# Antibody substitutions against CqsS

The target is the CAI-1 autoinducer sensor kinase/phosphatase CqsS from Bacteroidota.

Target sequence: MTQVRKVLVAEDSSVIINLTKNVLMFENYHITAVKNGKQVLEKLAKEDFDLILMDINMPEMDGIECTTAIRALENPNKANIPIVAITGNYKNYTMDDFKKAGLNDYVQKPLDYDHLLATVKKHLS

Starting antibody Fv, numbered sequentially along each chain: VH: QVQLVQSGAEVKKPGSSVKVSCKASGGTADIYTDSWVRQAPGQGLEYLGYIYPNYGVTRYNQKFKGRVTITADKSTSTAYMELSSLRSEDTAVYYCAREDFIPDTDDEELYWGQGTMVTVSS VL: DVVMTQSPLSLPVTLGQPASISCRSSQSLVSGSGIASLYWFQQRPGQSPRRLIYKFRPDLSGVPDRFSGSGSGTDFTLKISRVEAEDVGVYYCMQGIQFIPTFGQGTKLEIK

The two are predicted to dock like this:
Amino acid sequence: MTQVRKVLVAEDSSVIINLTKNVLMFENYHITAVKNGKQVLEKLAKEDFDLILMDINMPEMDGIECTTAIRALENPNKANIPIVAITGNYKNYTMDDFKKAGLNDYVQKPLDYDHLLATVKKHLS
Amino acid sequence: QVQLVQSGAEVKKPGSSVKVSCKASGGTADIYTDSWVRQAPGQGLEYLGYIYPNYGVTRYNQKFKGRVTITADKSTSTAYMELSSLRSEDTAVYYCAREDFIPDTDDEELYWGQGTMVTVSS
Amino acid sequence: DVVMTQSPLSLPVTLGQPASISCRSSQSLVSGSGIASLYWFQQRPGQSPRRLIYKFRPDLSGVPDRFSGSGSGTDFTLKISRVEAEDVGVYYCMQGIQFIPTFGQGTKLEIK
Repeated sequence: MTQVRKVLVAEDSSVIINLTKNVLMFENYHITAVKNGKQVLEKLAKEDFDLILMDINMPEMDGIECTTAIRALENPNKANIPIVAITGNYKNYTMDDFKKAGLNDYVQKPLDYDHLLATVKKHLS
Repeated sequence: QVQLVQSGAEVKKPGSSVKVSCKASGGTADIYTDSWVRQAPGQGLEYLGYIYPNYGVTRYNQKFKGRVTITADKSTSTAYMELSSLRSEDTAVYYCAREDFIPDTDDEELYWGQGTMVTVSS
Repeated sequence: DVVMTQSPLSLPVTLGQPASISCRSSQSLVSGSGIASLYWFQQRPGQSPRRLIYKFRPDLSGVPDRFSGSGSGTDFTLKISRVEAEDVGVYYCMQGIQFIPTFGQGTKLEIK
């Protein structure tokens, strides 16, 4: 039996979380959802994940700060997790900022869920 | 219980720099910030910036662009705030504050240092 | 930057009477979660600041139940139901919707 792939979703909108969970669970991925970057770091300390979907605009700790913190982790299995940005209103960041922070890819809001699935599958290969 | 103890008062000349330390004891949180806030005599509170010491992530108030540097030494549980190119209006009490994230909640606990008076005079 | 405006700036109150402090923000403090990122601090004479209200809830450090916060989007109020002598000090509101917060000017509460 193939191990179920684990995806961590960081998004402060419960509507977007629920839609994303339903779509990704349809592909037999296990989804854990959190609402800010601090909660991402907490979950990574306790569990292993195969991919992170990271909203850039989050309260408390935004997606860029969170990605930078993840890449600074001492455990390389966690520091190197694929991170796909979910981006909408990114006035304060360029694509170069995304690359410098260590993001692997992005999906633009409003979400095209076929594109989201393709992007997730690409990085879970 | 977290306790924050700051370095002693300083008297500085304009154009010099000051570095204030903030030593924490009793903290066990994995996710936390050390922040710096100042208060000029008879005035309100003004936020300078913060650091996540475990990750080296910082953010600064743009009012102080290029003049403030916040660092941390995890081995000594000490945060530092350095303010350069001092002016007379930088005369203030400088406070450190620490926010400890509480696991499995949306909450944090907040602790304050005792404050450090920095006087800038010629 | 979000500007926080407090009124009154000076508040003399008789012991045992209620007190009310207003705070207005230049922008909405509500984000996607629907909870306003507003905080209230107390600074007693000669002391460090102390957080009283965390997003309309008493701080986890333990705060007397005579303190309460209320408000909406841009208009907020700190209430003290019965002022006690230990309540003397300066009260600040603070917005946390930006990563670098800003404070109101402060309201000095004094006993008549």

Every structure and every effect on binding described here comes from computation, and none has been measured.

## VH Y50->D

True or false: VH Y50->D makes the antibody a weaker binder of the target.

Result: True, it is predicted to become weaker. A large aromatic side chain in CDR-H2 gives way to a short acid. Neither version is placed reliably on the target, so contacts cannot explain the decline. The starting design remains the template, the best design so far and the basis of the next mutant.

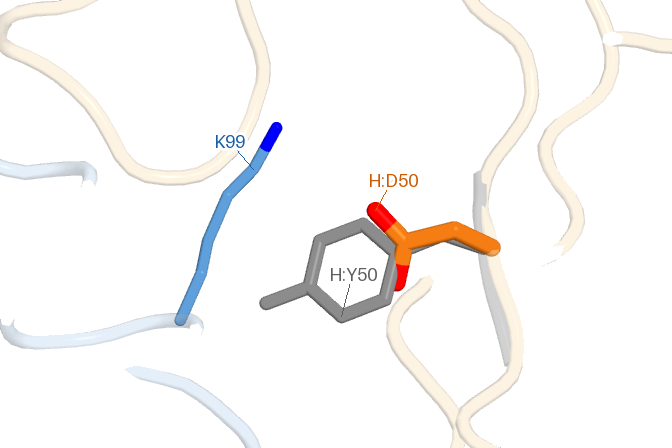
VH Y50->D near target K99, with the old binder laid onto the new pose, the old side chain in gray, the new one in orange and the target in blue. Here and below, any dashes link polar atoms that lie close in one sampled model; only those that persist from model to model count as bonds in the text.

## VH R59->T

What happens to binding in the VH R59->T mutant?

Result: It is predicted to go down. Threonine removes the positive charge and long reach of this CDR-H2 arginine, but the docking is too uncertain to identify a lost partner. The template keeps R59.

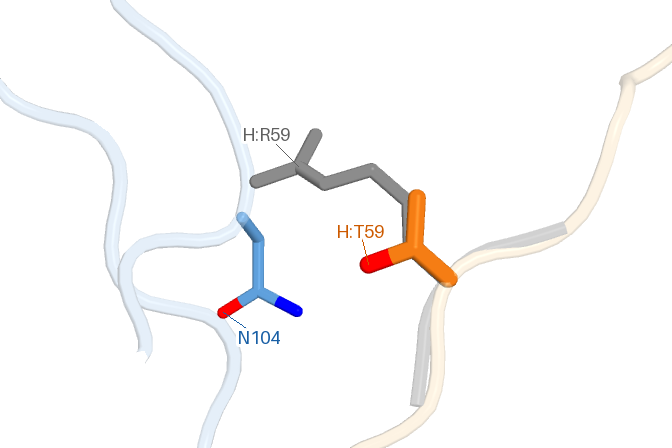
VH R59->T near target N104, with the old binder laid onto the new pose.

## VH Y52->F

Is binding lost with VH Y52->F?

Result: Yes, modelled binding declines. Phenylalanine keeps the ring at this CDR-H2 position and lacks only the hydroxyl. That suggests the hydroxyl is useful, although no dependable pose shows how. Y52 stays.

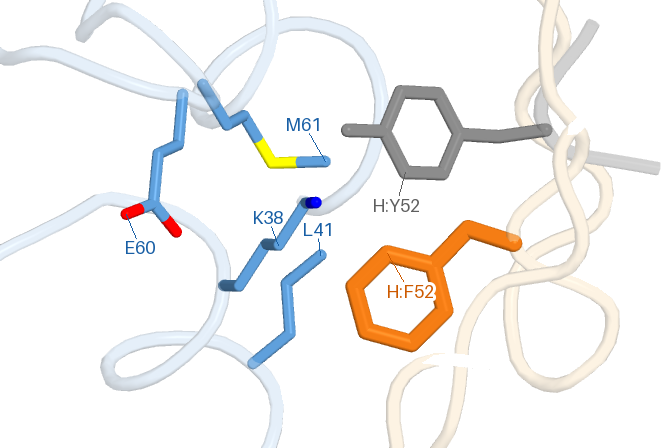
VH Y52->F with target K38, L41, E60 and M61.

## VH R59->P

Is the antibody a worse binder than the template after VH R59->P?

Result: Yes, it is expected to bind worse. Proline removes the charge and restricts the backbone. With the binding mode unresolved, these effects cannot be separated, and the substitution is dropped.

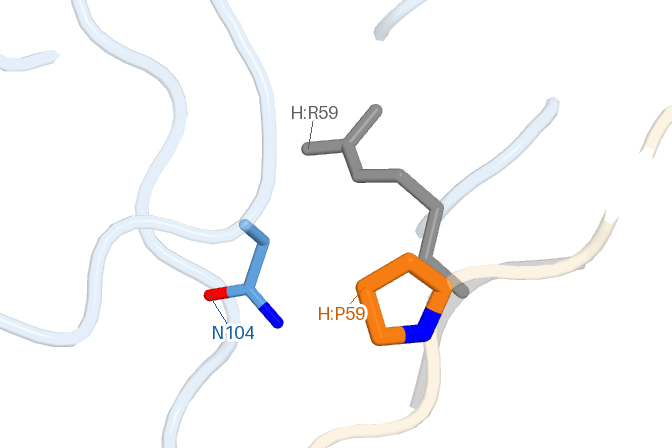
VH R59->P near target N104, with the old binder superimposed on the new pose.

## VH R59->N

True or false: VH R59->N weakens the antibody's hold on the target.

Result: True, the computed binding is weaker. Asparagine is polar but neutral and shorter than arginine. Together with threonine and proline, it suggests that length or charge matters here, though again there are no trustworthy contacts. The template is unchanged.

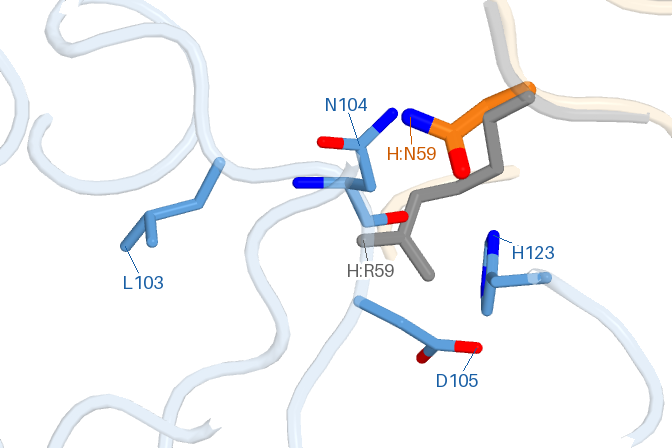
VH R59->N near target L103, N104, D105 and H123, with the old binder laid onto the new pose.

## VH Y52->I

What happens to binding with VH Y52->I?

Result: It falls in the prediction. Isoleucine is hydrophobic and branched, with neither the ring nor the hydroxyl of tyrosine. The antibody's placement is still too doubtful to give a structural reason, and Y52 is retained.

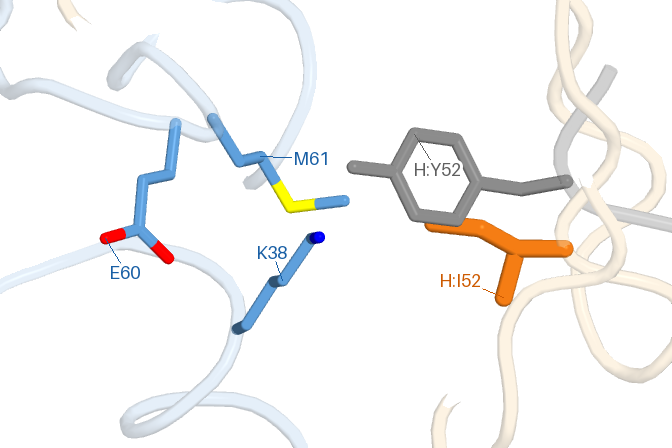
VH Y52->I with target K38, E60 and M61.

## VH Y55->M

Is binding lost with VH Y55->M?

Result: Yes, predicted binding declines. A flexible thioether chain replaces a rigid ring in CDR-H2. No reliable complex is available to explain the loss, and the template keeps Y55.

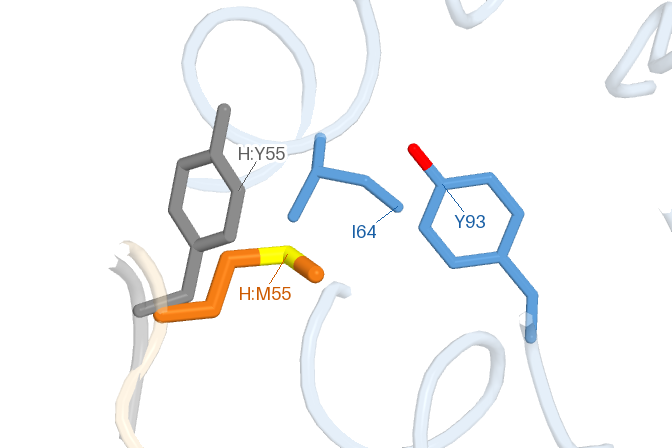
VH Y55->M near target I64 and Y93, with the old binder superimposed on the new pose.

## VL F99->L

Does the antibody bind worse than the template after VL F99->L?

Result: No, it is predicted to bind far better. With phenylalanine at this CDR-L3 position the antibody has no settled placement. With leucine it docks in a defined way, and L99 rests against target E60 and D62.

Both side chains are hydrophobic, so the difference probably lies in size and shape. The smaller leucine may fit against this target loop where a rigid ring cannot, though the uncertain earlier pose gives no direct evidence of a clash. This mutant becomes the template.

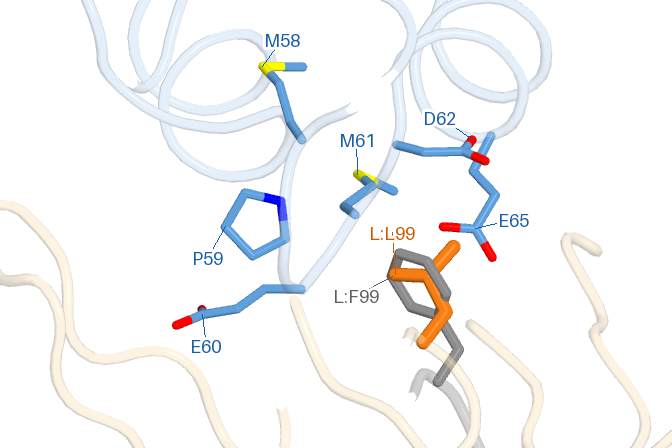
VL F99->L with target M58, P59, E60, M61, D62 and E65.

## VH F101->Y

True or false: VH F101->Y makes the antibody a weaker binder.

Result: False, it becomes a stronger binder in the model. In CDR-H3, F101 lies against K38 and E42 on a target helix. Tyrosine preserves both contacts and adds a hydrogen bond to target E42. The gain plausibly comes from giving that carboxylate a donor without sacrificing the ring's packing. Y101 is carried forward.

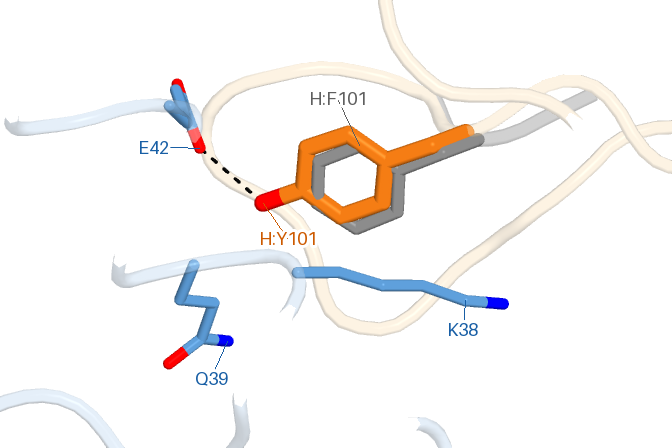
VH F101->Y with target K38, Q39 and E42.

## VL S37->Y

What happens to binding in the VL S37->Y mutant?

Result: It is predicted to go up. The small CDR-L1 serine makes no consistent contact with the target. Tyrosine reaches target loop residues P59 and E60, lying against both and hydrogen bonding to E60. Elsewhere, VH D106 gains a salt bridge with target K35.

The larger side chain appears to span a gap that serine leaves open, and the additional salt bridge may share in the benefit. Y37 joins the template.

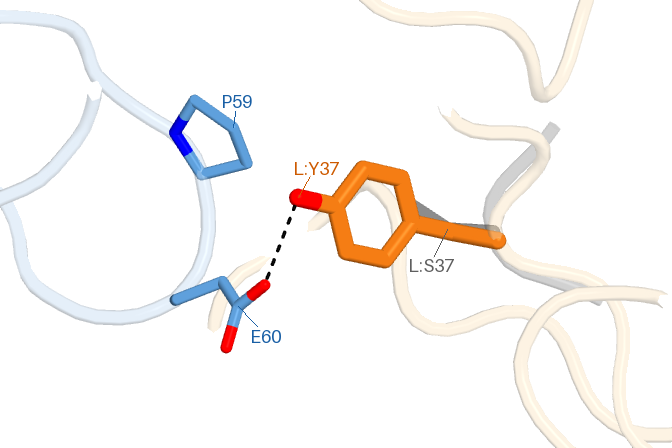
VL S37->Y with target P59 and E60.

## VH Y55->M on the updated template

Is binding lost when VH Y55->M is made in the current template?

Result: Yes, computed binding declines. Y55 sits against target L41, A69 and L73, a hydrophobic patch. Methionine still touches L41 and A69 but misses L73. Other contacts also disappear: VH I31 with target E42, VH V57 with target A69, and VL L99 with target M61.

The broad ring may both cover the patch and steady the surrounding interface, which hydrophobicity alone does not seem to achieve. Y55 stays.

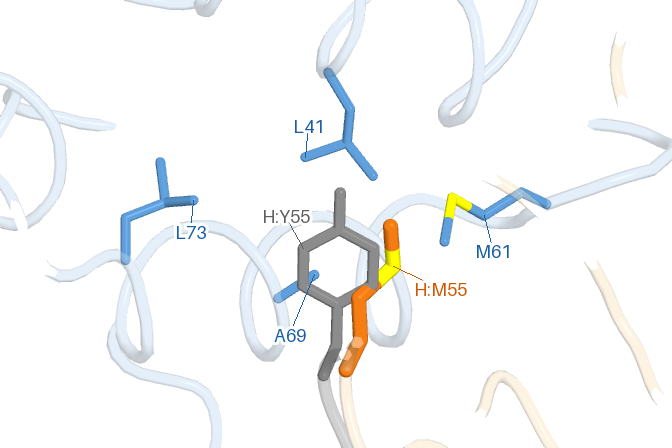
VH Y55->M with target L41, M61, A69 and L73.

## VH Y101->R

Is the antibody a worse binder than the template after VH Y101->R?

Result: No, it is expected to bind about the same. Arginine keeps the contact with target K38 and trades tyrosine's packing and hydrogen bond at target E42 for a salt bridge. The position seems to accept either side chain because each can lie along K38 and offer E42 a polar partner, which phenylalanine lacks. With no clear gain, the template keeps Y101.

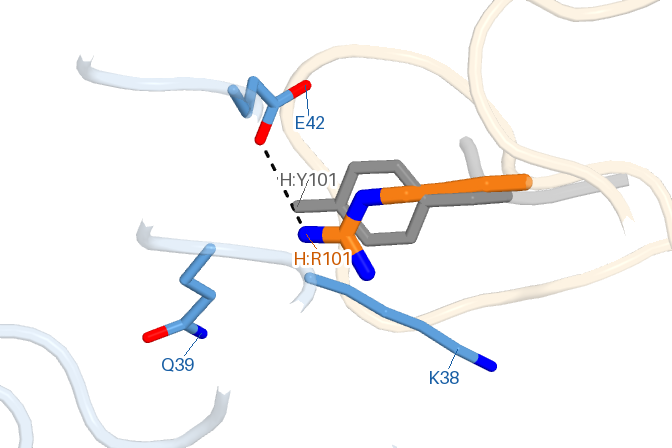
VH Y101->R with target K38, Q39 and E42.

## VH Y52->K

True or false: VH Y52->K weakens binding to the target.

Result: True, the prediction is for weaker binding. Y52 nestles against target K38 and M61 and hydrogen bonds to the backbone of target E60. Lysine keeps only the M61 packing and brings a positive charge close to target K38.

Repulsion may contribute, but the neutral phenylalanine and isoleucine also fare worse in the starting design. All three lack a hydroxyl on a ring, so that feature is the likelier common explanation. Y52 is retained.

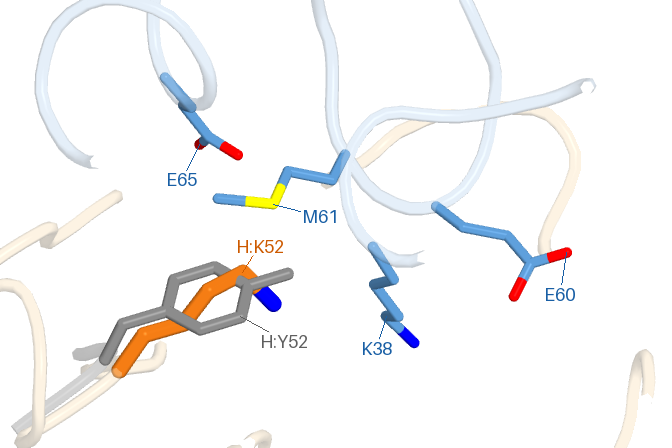
VH Y52->K with target K38, E60, M61 and E65.

## VH D104->S

What happens to binding with VH D104->S?

Result: It is predicted to stay about the same. In CDR-H3, D104 forms a salt bridge with target K46 and a backbone hydrogen bond to target E42, but its charge also sits near that same glutamate. Serine makes no lasting target contact.

Elsewhere, VH I31 and Y101 lose their contacts with target E42, including the tyrosine's hydrogen bond. VH D106 gains packing against target Q39 but approaches the like charge of target E60. Relief of the repulsion at E42 may offset some losses, though the contacts do not fully explain the even outcome. The template keeps D104.

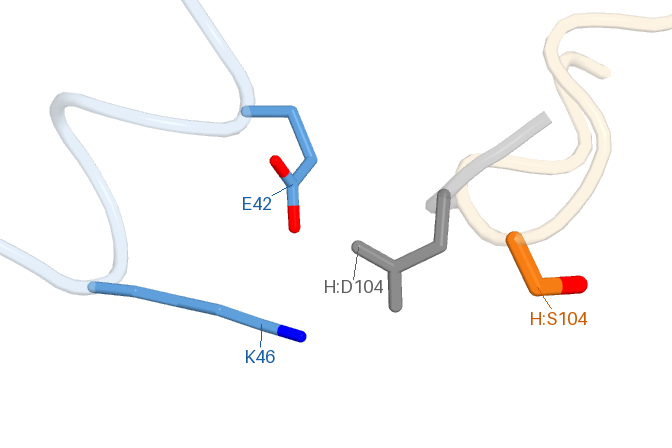
VH D104->S with target E42 and K46.

## The design with VL F99->L + VH F101->Y + VL S37->Y

The best design of the series carries these three substitutions. It is predicted to bind far better than the start, and its interface is modelled with confidence.

Final sequence: VH: QVQLVQSGAEVKKPGSSVKVSCKASGGTADIYTDSWVRQAPGQGLEYLGYIYPNYGVTRYNQKFKGRVTITADKSTSTAYMELSSLRSEDTAVYYCAREDYIPDTDDEELYWGQGTMVTVSS VL: DVVMTQSPLSLPVTLGQPASISCRSSQSLVSGSGIAYLYWFQQRPGQSPRRLIYKFRPDLSGVPDRFSGSGSGTDFTLKISRVEAEDVGVYYCMQGIQLIPTFGQGTKLEIK

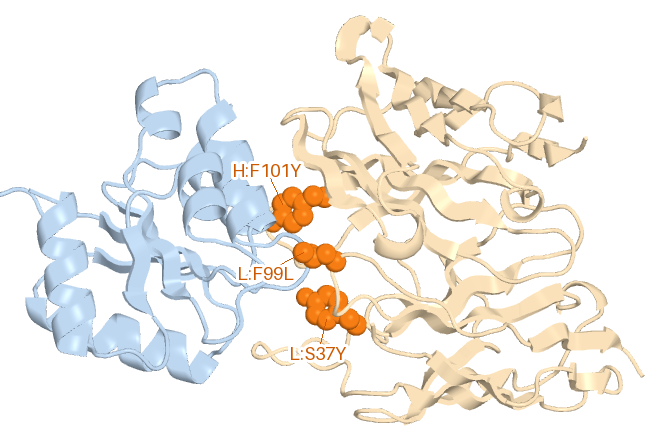
The whole final complex, with the target in pale blue, the antibody in pale orange and the side chains that differ from the start as orange spheres.

## What does this target want from a binder?

The predictions favor a binder that covers the target loop from P59 to D62 together with the neighbouring helices. Against the loop, they favor leucine over phenylalanine at VL 99, the substitution with the largest effect, and a tyrosine at VL 37 that can reach target P59 and E60. Against target K38 and E42, VH 101 does best with a large side chain ending in a hydrogen bond donor, either tyrosine or arginine.

In CDR-H2, they favor three tyrosines and an arginine. VH Y50 hydrogen bonds to target E65, VH Y52 reaches the backbone of target E60, and VH Y55 covers the hydrophobic patch at target L41, A69 and L73. VH R59 forms salt bridges with target D62 and E65 and a hydrogen bond to target Y93. These contacts suggest, in hindsight, why an acid at VH 50 and shorter neutral residues at VH 59 fare poorly.

Further modelled charge pairs join VH D106 to target K35, VH E108 to target K38 and VL K55 to target E60, although no mutant tests them directly. A salt bridge need not bring a net benefit, as VH 104 tolerates serine.

The predictions argue against replacing those CDR-H2 tyrosines, removing the long positive side chain at VH 59, or introducing an acid beside target E65 or a lysine beside target K38.